An antibody Fv on a helical, arginine-rich face of an XRE family regulator

The target is an XRE family transcriptional regulator, a member of a family that typically binds DNA through a helix-turn-helix domain. The antibody covers a surface built around an exposed tryptophan, Trp32. On one side lies a helix rich in positive charge, with Arg25, Arg29 and Arg30, and also the acidic Glu35. On the other lies a helix carrying Pro51, Thr52, Val53, Arg55, Ser56 and Glu59, followed by loops that include Pro65, Gly66 and Arg78. In the starting complex the light chain (LC) mainly faces the arginines, the heavy chain (HC) mainly faces the second helix and the loops, and both reach Trp32. Structures and binding outcomes alike are computed from modeled complexes, not measured. Residues are numbered sequentially along each chain, and those without an HC or LC label belong to the target.

Target sequence: MSGEESTRLARALIEFREAEGISERELARRTWLSEATIRTFERDRGDLPTPTVARSFEEVLGWAPGSIKTAPSEAMGREASADSPMDLE

Starting antibody: VH: EVQLQQSGTVLARPGTSVKMSCKASGYTFTYYIAHWVKQRPGQGLEWIGSIYPLSGETNYKQKFKGKAKLTAVTSASTAYMEVNSLTNEDSAVYYCTRFSTSKGIDYWGQGTLVTVSA VL: DIQMTQTTSSLSASLGDRVTIGCRASQDFDDHYNWYQQKPDGAVRLLIYYVDKLASGVPSRFSGSGSGTHFSLTISNLEQEDIGTYFCHQMDPDSSTFGSGTKLEIK

The first mutant carries HC Leu54→Phe, in CDR-H2. The leucine packs against Pro65, and its backbone hydrogen-bonds to Arg78. Following the replacement, the complex with the target is predicted to be more stable, and the mutant becomes the best design so far. Phe54 packs against both Pro65 and Gly66, while the bond to Arg78 is no longer seen. The broader aromatic side chain probably makes up for that loss by covering more of the loop.

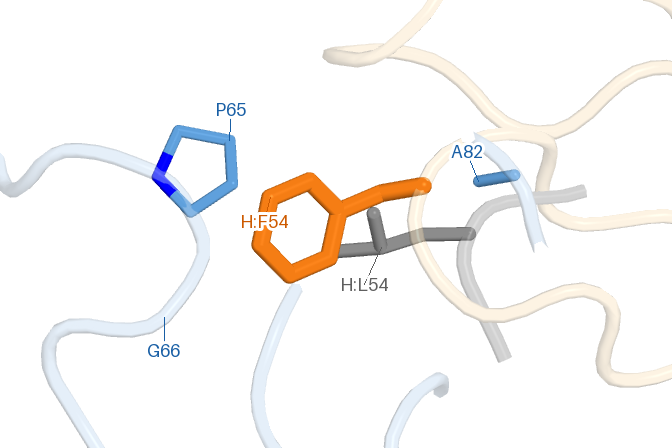
Close-up of HC Leu54→Phe near Pro65, Gly66 and Ala82, with the old side chain in gray, the new one in orange and the target's residues in blue. These views use one predicted model apiece and draw its polar contacts as dashes; a bond that most other predictions lack is treated as absent in the text.

The next replacement is its neighbor in CDR-H2, HC Pro53→Phe. The proline makes no lasting contact with the target. Once the replacement is made, the binder is expected to grip the target more loosely than the best design so far, which stays unchanged. Phe53 finds no lasting contact either. The contacts do not explain the loss, though swapping a rigid proline for a bulky, flexible residue may disturb the loop itself.

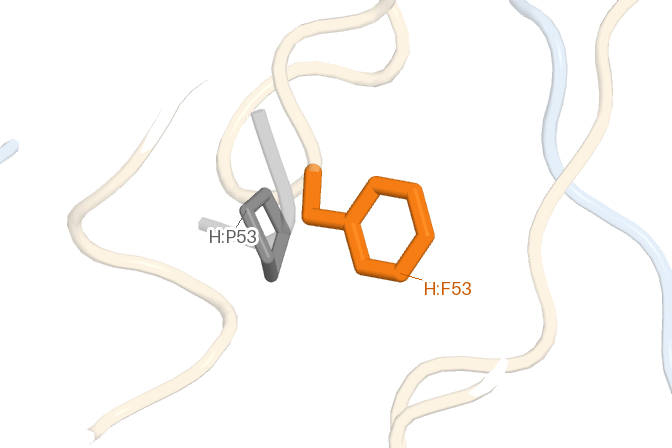
Close-up of HC Pro53→Phe, with no target residue near enough to be drawn.

In CDR-H3, HC Gly104→Ser alters a residue that only grazes Trp32. The replacement is predicted to compromise binding severely, so the best design so far is kept. The model does not settle on a reliable pose for this mutant, and its contacts cannot be read. One possibility is that the loop relies on the freedom or small size of glycine here.

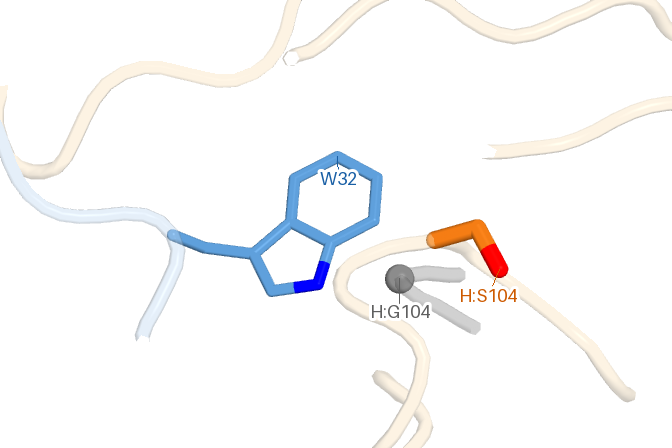
Close-up of HC Gly104→Ser beside Trp32, with the mutant laid onto the earlier design's pose.

HC Phe99→Val shortens another CDR-H3 side chain, one that packs against Trp32. Following this replacement, the modeled complex is far less stable, and the mutant is set aside. Val99 has no lasting contact with the target. HC Thr101 gains a hydrogen bond to Glu59, but LC Asp31 loses its packing and salt bridge with Arg29, and the side chain of LC His32 loses its bond to the backbone of Ala28. Valine is smaller and has no ring, so it is probably a poor partner for the tryptophan.

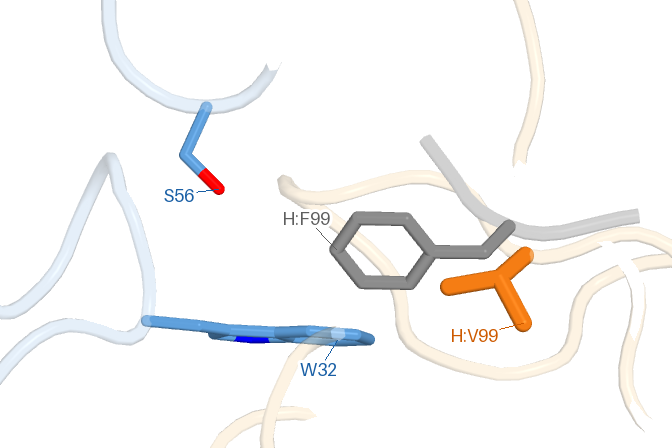
Close-up of HC Phe99→Val near Trp32 and Ser56.

On the light chain, LC Pro93→Val changes a CDR-L3 residue that packs against Trp32 and Leu33. With this replacement the binder is predicted to grip the target more tightly than the best design so far, and it takes over that role. Val93 packs against Leu33 and Val53 and forms a backbone-to-backbone hydrogen bond with Trp32; HC Thr101 also gains a bond to Glu59. Proline's backbone lacks an N–H and so has fewer ways to hydrogen-bond, which may be why the new bond appears only with valine.

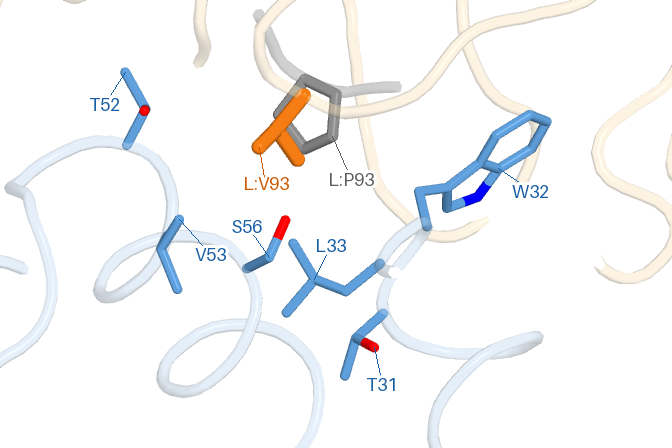
Close-up of LC Pro93→Val near Thr31, Trp32, Leu33, Thr52, Val53 and Ser56.

The following mutant combines HC Thr101→Phe + LC Asp30→Trp. HC Thr101 packs against Thr31, Trp32, Ser56, Glu59 and Val60, with hydrogen bonds to Trp32 and Glu59. LC Asp30, in CDR-L1, forms a salt bridge with Arg25 and its side chain bonds to the backbone of Glu35, though its charge also sits close to that glutamate's. By prediction the pair appears to be neutral, and the best design so far stays in place. The pose shifts. HC Phe101 keeps its backbone bond to Trp32 and packs against Arg55, Ser56 and Glu59, while LC Trp30 packs against Arg25, Ala28, Ser34 and Glu35. LC Asp28 picks up a salt bridge with Arg25, which may partly replace the charge pairing lost at LC position 30.

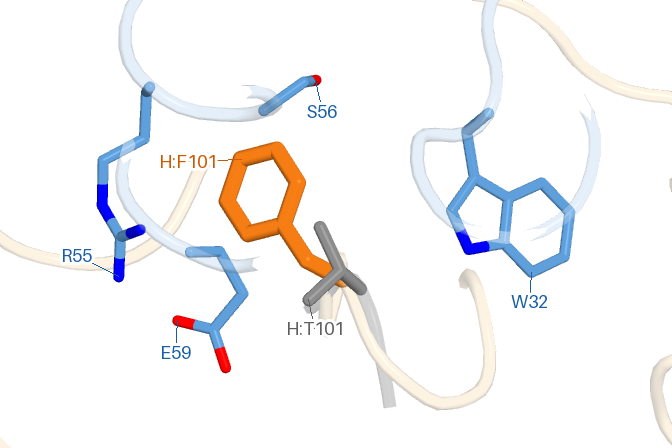
Close-up of HC Thr101→Phe near Trp32, Arg55, Ser56 and Glu59, with the old binder laid onto the new pose.

HC Tyr31→Ser, in CDR-H1, removes a ring that packs against Pro65; the residue's backbone also hydrogen-bonds to Arg55. Following the replacement, the complex is predicted to be about equally stable, and the best design so far is retained. Ser31 keeps the backbone bond to Arg55 but loses the packing on Pro65, and HC Thr101 loses its bond to Glu59. The surviving backbone bond may be the more useful part of this residue's contribution.

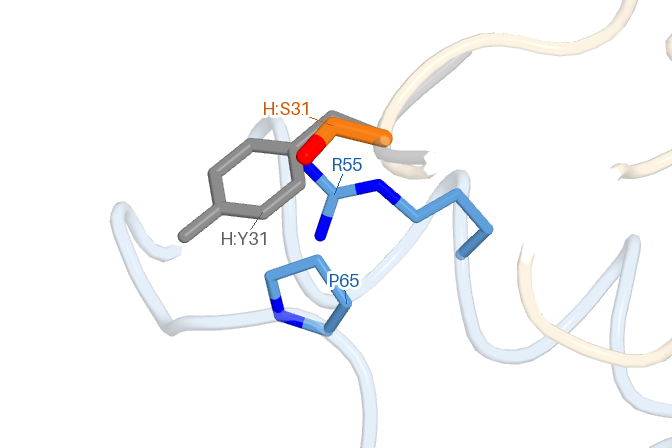
Close-up of HC Tyr31→Ser near Arg55 and Pro65, with the old binder laid onto the new pose.

LC His32→Leu, in CDR-L1, replaces a polar ring that sits over Arg29, Trp32 and Leu33, with side-chain hydrogen bonds to the backbones of Ala28 and Arg29. This replacement is predicted to compromise binding, so the mutant is not carried forward. The pose shifts, and Leu32 still packs against Arg29 and Trp32 but makes neither hydrogen bond. A purely hydrophobic side chain cannot satisfy those polar backbone groups, which probably contributes to the loss.

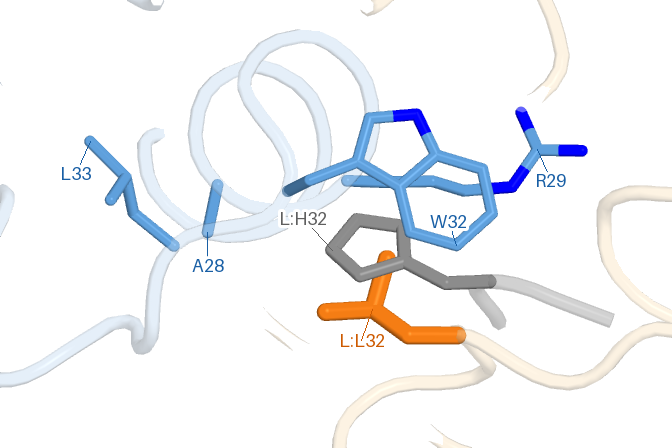
Close-up of LC His32→Leu near Ala28, Arg29, Trp32 and Leu33.

HC Tyr31→Phe returns to CDR-H1, removing only the hydroxyl from the tyrosine that packs against Pro65 and whose backbone bonds to Arg55. The binder is expected to grip the target about as tightly as the best design so far, which remains the same. Phe31 keeps both contacts. The hydroxyl makes no recorded bond to the target, so its absence plausibly costs little.

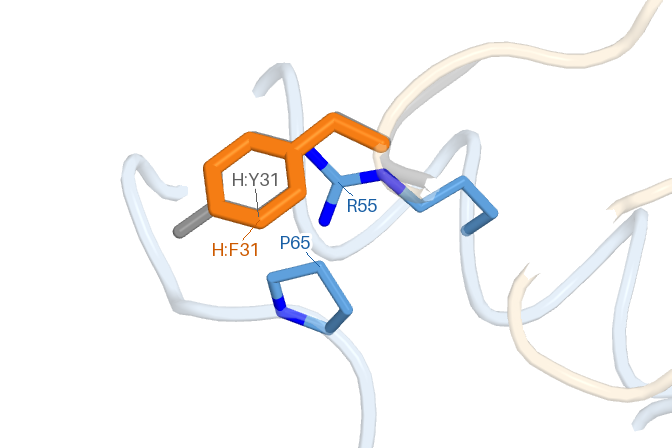
Close-up of HC Tyr31→Phe near Arg55 and Pro65, with the old binder laid onto the new pose.

Another pair joins the two chains: HC Ile33→Ser + LC Asp28→Leu. HC Ile33 packs against Thr52, while LC Asp28 only brushes Arg25. Following these replacements, the complex is predicted to be less stable, and the pair is dropped. Neither new residue holds a lasting contact. LC Asp30 also loses its bond to the backbone of Glu35, and LC Val93 its packing on Val53. The small, polar serine probably fills the space beside Thr52 less well, but the two changes cannot be separated.

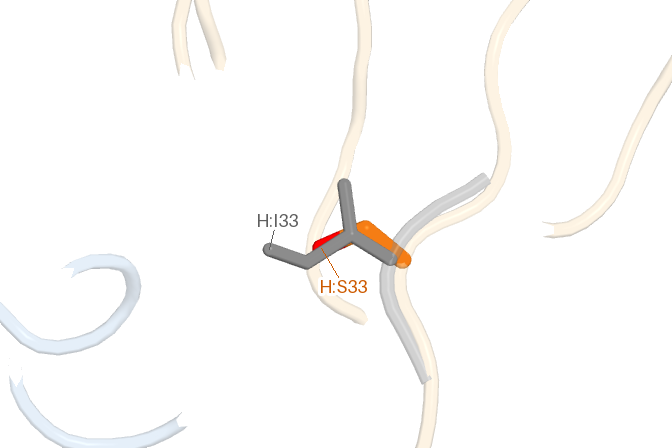
Close-up of HC Ile33→Ser, with no target residue near enough to be drawn.

HC Phe99→Trp enlarges the aromatic residue that packs against Trp32. The replacement is predicted to weaken binding, and the best design so far stands. Trp99 still packs against Trp32, so the contacts do not explain the result; the larger ring system may simply fit less well in this space.

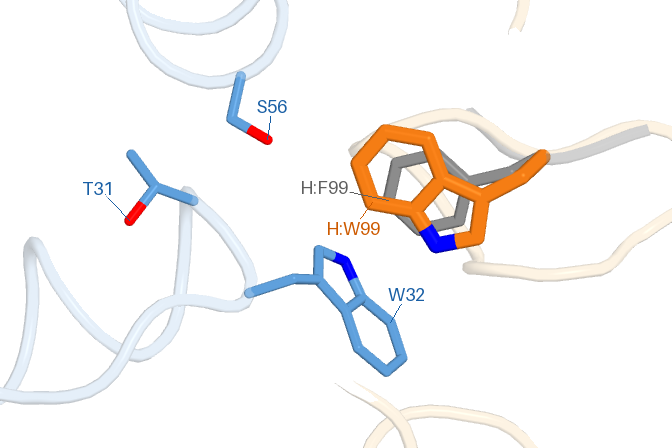
Close-up of HC Phe99→Trp near Thr31, Trp32 and Ser56, with the old binder laid onto the new pose.

LC His32→Gln + LC Asp92→Trp changes two light-chain loops together. LC His32 makes the bonds to Ala28 and Arg29 described above, and LC Asp92, in CDR-L3, barely meets Trp32. The double mutant is predicted to hold the target more tightly than the best design so far, and it becomes the new one. The side chain of Gln32 bonds to the backbones of Ala28 and Leu33, and Trp92 packs against Trp32, Leu33 and Ser34. LC Asp28 gains a salt bridge with Arg25, while HC Glu57 loses its packing on Thr52 and LC Asp30 its bond to Glu35. The added aromatic surface and the retained polar bonding may both help, but their shares are unknown.

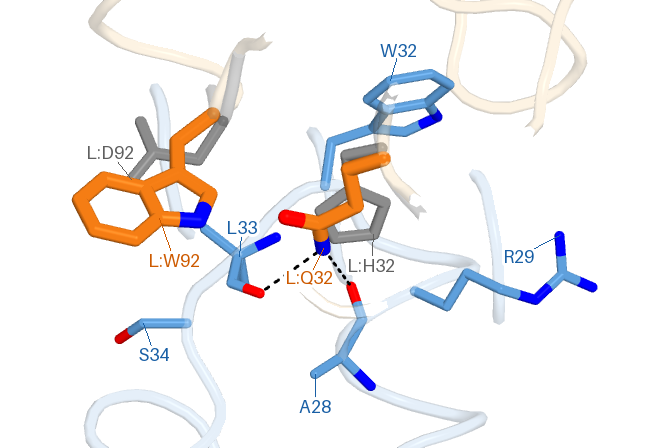
Close-up of LC His32→Gln + LC Asp92→Trp near Ala28, Arg29, Trp32, Leu33 and Ser34, with the old binder laid onto the new pose.

HC Tyr52→Arg + LC Asp94→Ser pairs a CDR-H2 residue that packs against Pro51 and Arg55 with a CDR-L3 residue that lightly touches Thr52 and Val53. Together they are predicted to compromise binding severely, and the best design so far is kept. No dependable pose emerges, so the new contacts are unknown. An arginine placed near Arg55 could meet like charge, but the pair leaves each residue's share unresolved.

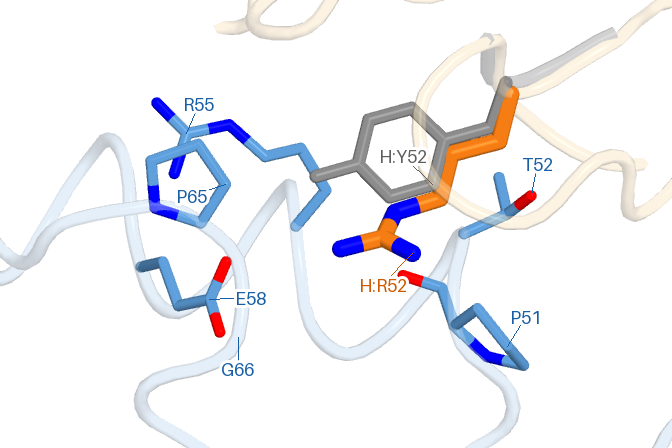
Close-up of HC Tyr52→Arg near Pro51, Thr52, Arg55, Glu58, Pro65 and Gly66, with the mutant laid onto the earlier design's pose.

HC Ile51→Val trims a CDR-H2 side chain that has no lasting contact in the best design so far. Following the replacement, the complex is predicted to be equally stable, and nothing is carried forward. Val51 has no lasting contact either. The two side chains are similar in size and both hydrophobic, which fits so small an effect.

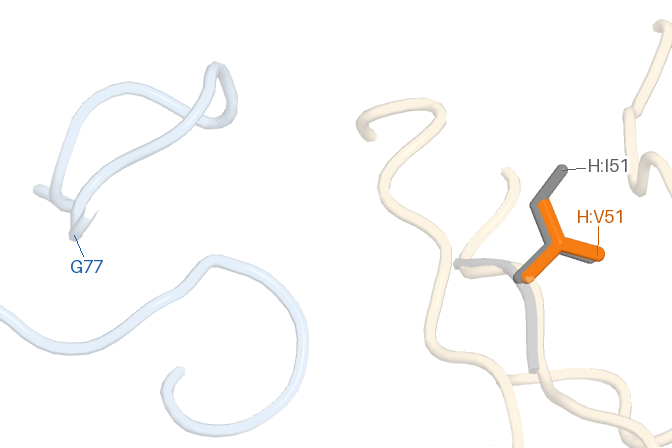
Close-up of HC Ile51→Val near Gly77.

HC Tyr52→Phe removes the hydroxyl from the ring that packs against Pro51 and Arg55. The binder is expected to hold the target about as tightly as the best design so far, which is unchanged. The pose shifts, yet Phe52 packs against the same two residues. The aromatic ring, which both versions share, probably matters more than the hydroxyl.

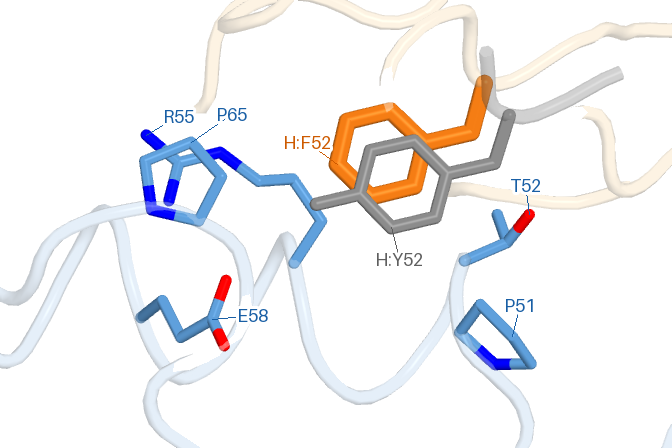
Close-up of HC Tyr52→Phe near Pro51, Thr52, Arg55, Glu58 and Pro65.

HC Ser55→Arg + HC Gly104→Leu alters CDR-H2, where the serine packs against Pro51, and CDR-H3, where the glycine grazes Trp32. The pair is predicted to compromise binding, and the mutant is discarded. Arg55 of the HC still packs against Pro51, and Leu104 now packs against Trp32. Elsewhere, HC Ile33 loses its packing on Arg55 and LC Asp28 its salt bridge with Arg25. These losses may outweigh the added contact, though neither replacement can be blamed alone.

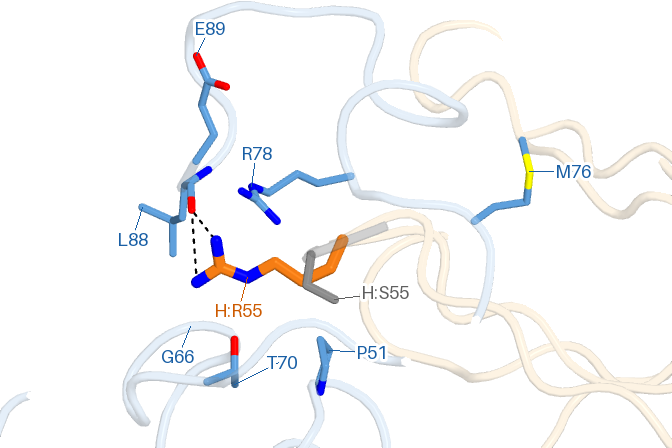
Close-up of HC Ser55→Arg near Pro51, Gly66, Thr70, Met76, Arg78, Leu88 and Glu89.

The best design overall is therefore the starting antibody with HC Leu54→Phe, LC Pro93→Val, LC His32→Gln and LC Asp92→Trp. It is predicted to bind far better than the start.

Final antibody: VH: EVQLQQSGTVLARPGTSVKMSCKASGYTFTYYIAHWVKQRPGQGLEWIGSIYPFSGETNYKQKFKGKAKLTAVTSASTAYMEVNSLTNEDSAVYYCTRFSTSKGIDYWGQGTLVTVSA VL: DIQMTQTTSSLSASLGDRVTIGCRASQDFDDQYNWYQQKPDGAVRLLIYYVDKLASGVPSRFSGSGSGTHFSLTISNLEQEDIGTYFCHQMWVDSSTFGSGTKLEIK

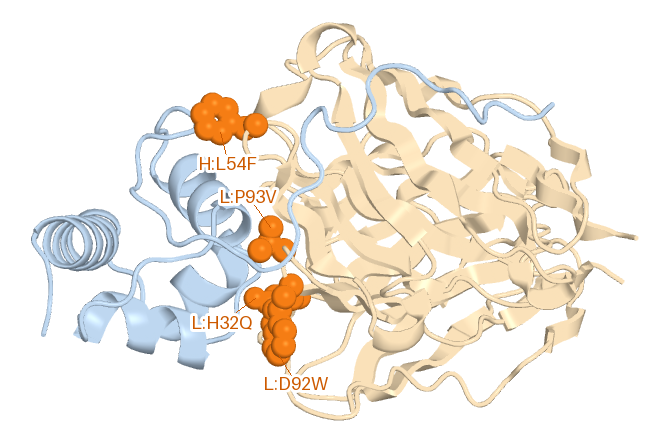
The whole final complex, with the target in pale blue, the binder in pale orange and the side chains that differ from the start shown as orange spheres.

What this target wants from a binder, as far as the predictions show, begins with Trp32. They favor phenylalanine at HC position 99: valine is too small to keep the contact, and tryptophan keeps it but still ranks lower. HC position 104 is best left as glycine, since serine fares much worse and leucine fares worse in a pair. In CDR-L3, valine at LC position 93 is favored over proline, and tryptophan at LC position 92 is promising, though it was tested only alongside LC Gln32.

Beside the arginine-rich helix, LC position 32 suits a side chain that can hydrogen-bond to the target's backbone. Histidine and glutamine both do so, whereas leucine cannot and is predicted to be weaker. Acidic residues at LC positions 28, 30 and 31 can pair with Arg25, but LC Asp30 also lies near Glu35, and its replacement by tryptophan in a pair is about neutral.

Over the second helix and the loops, the predictions favor a large aromatic side chain at HC position 54 and an aromatic ring at HC position 52, with or without its hydroxyl. HC position 31 tolerates tyrosine, phenylalanine or serine, and HC position 51 accepts isoleucine or valine. The things to avoid are phenylalanine in place of HC Pro53 and, more tentatively because each was tested only in a pair, serine at HC position 33 and arginine at HC positions 52 or 55. A new contact is not enough by itself: the rest of the interface has to stay in place around it.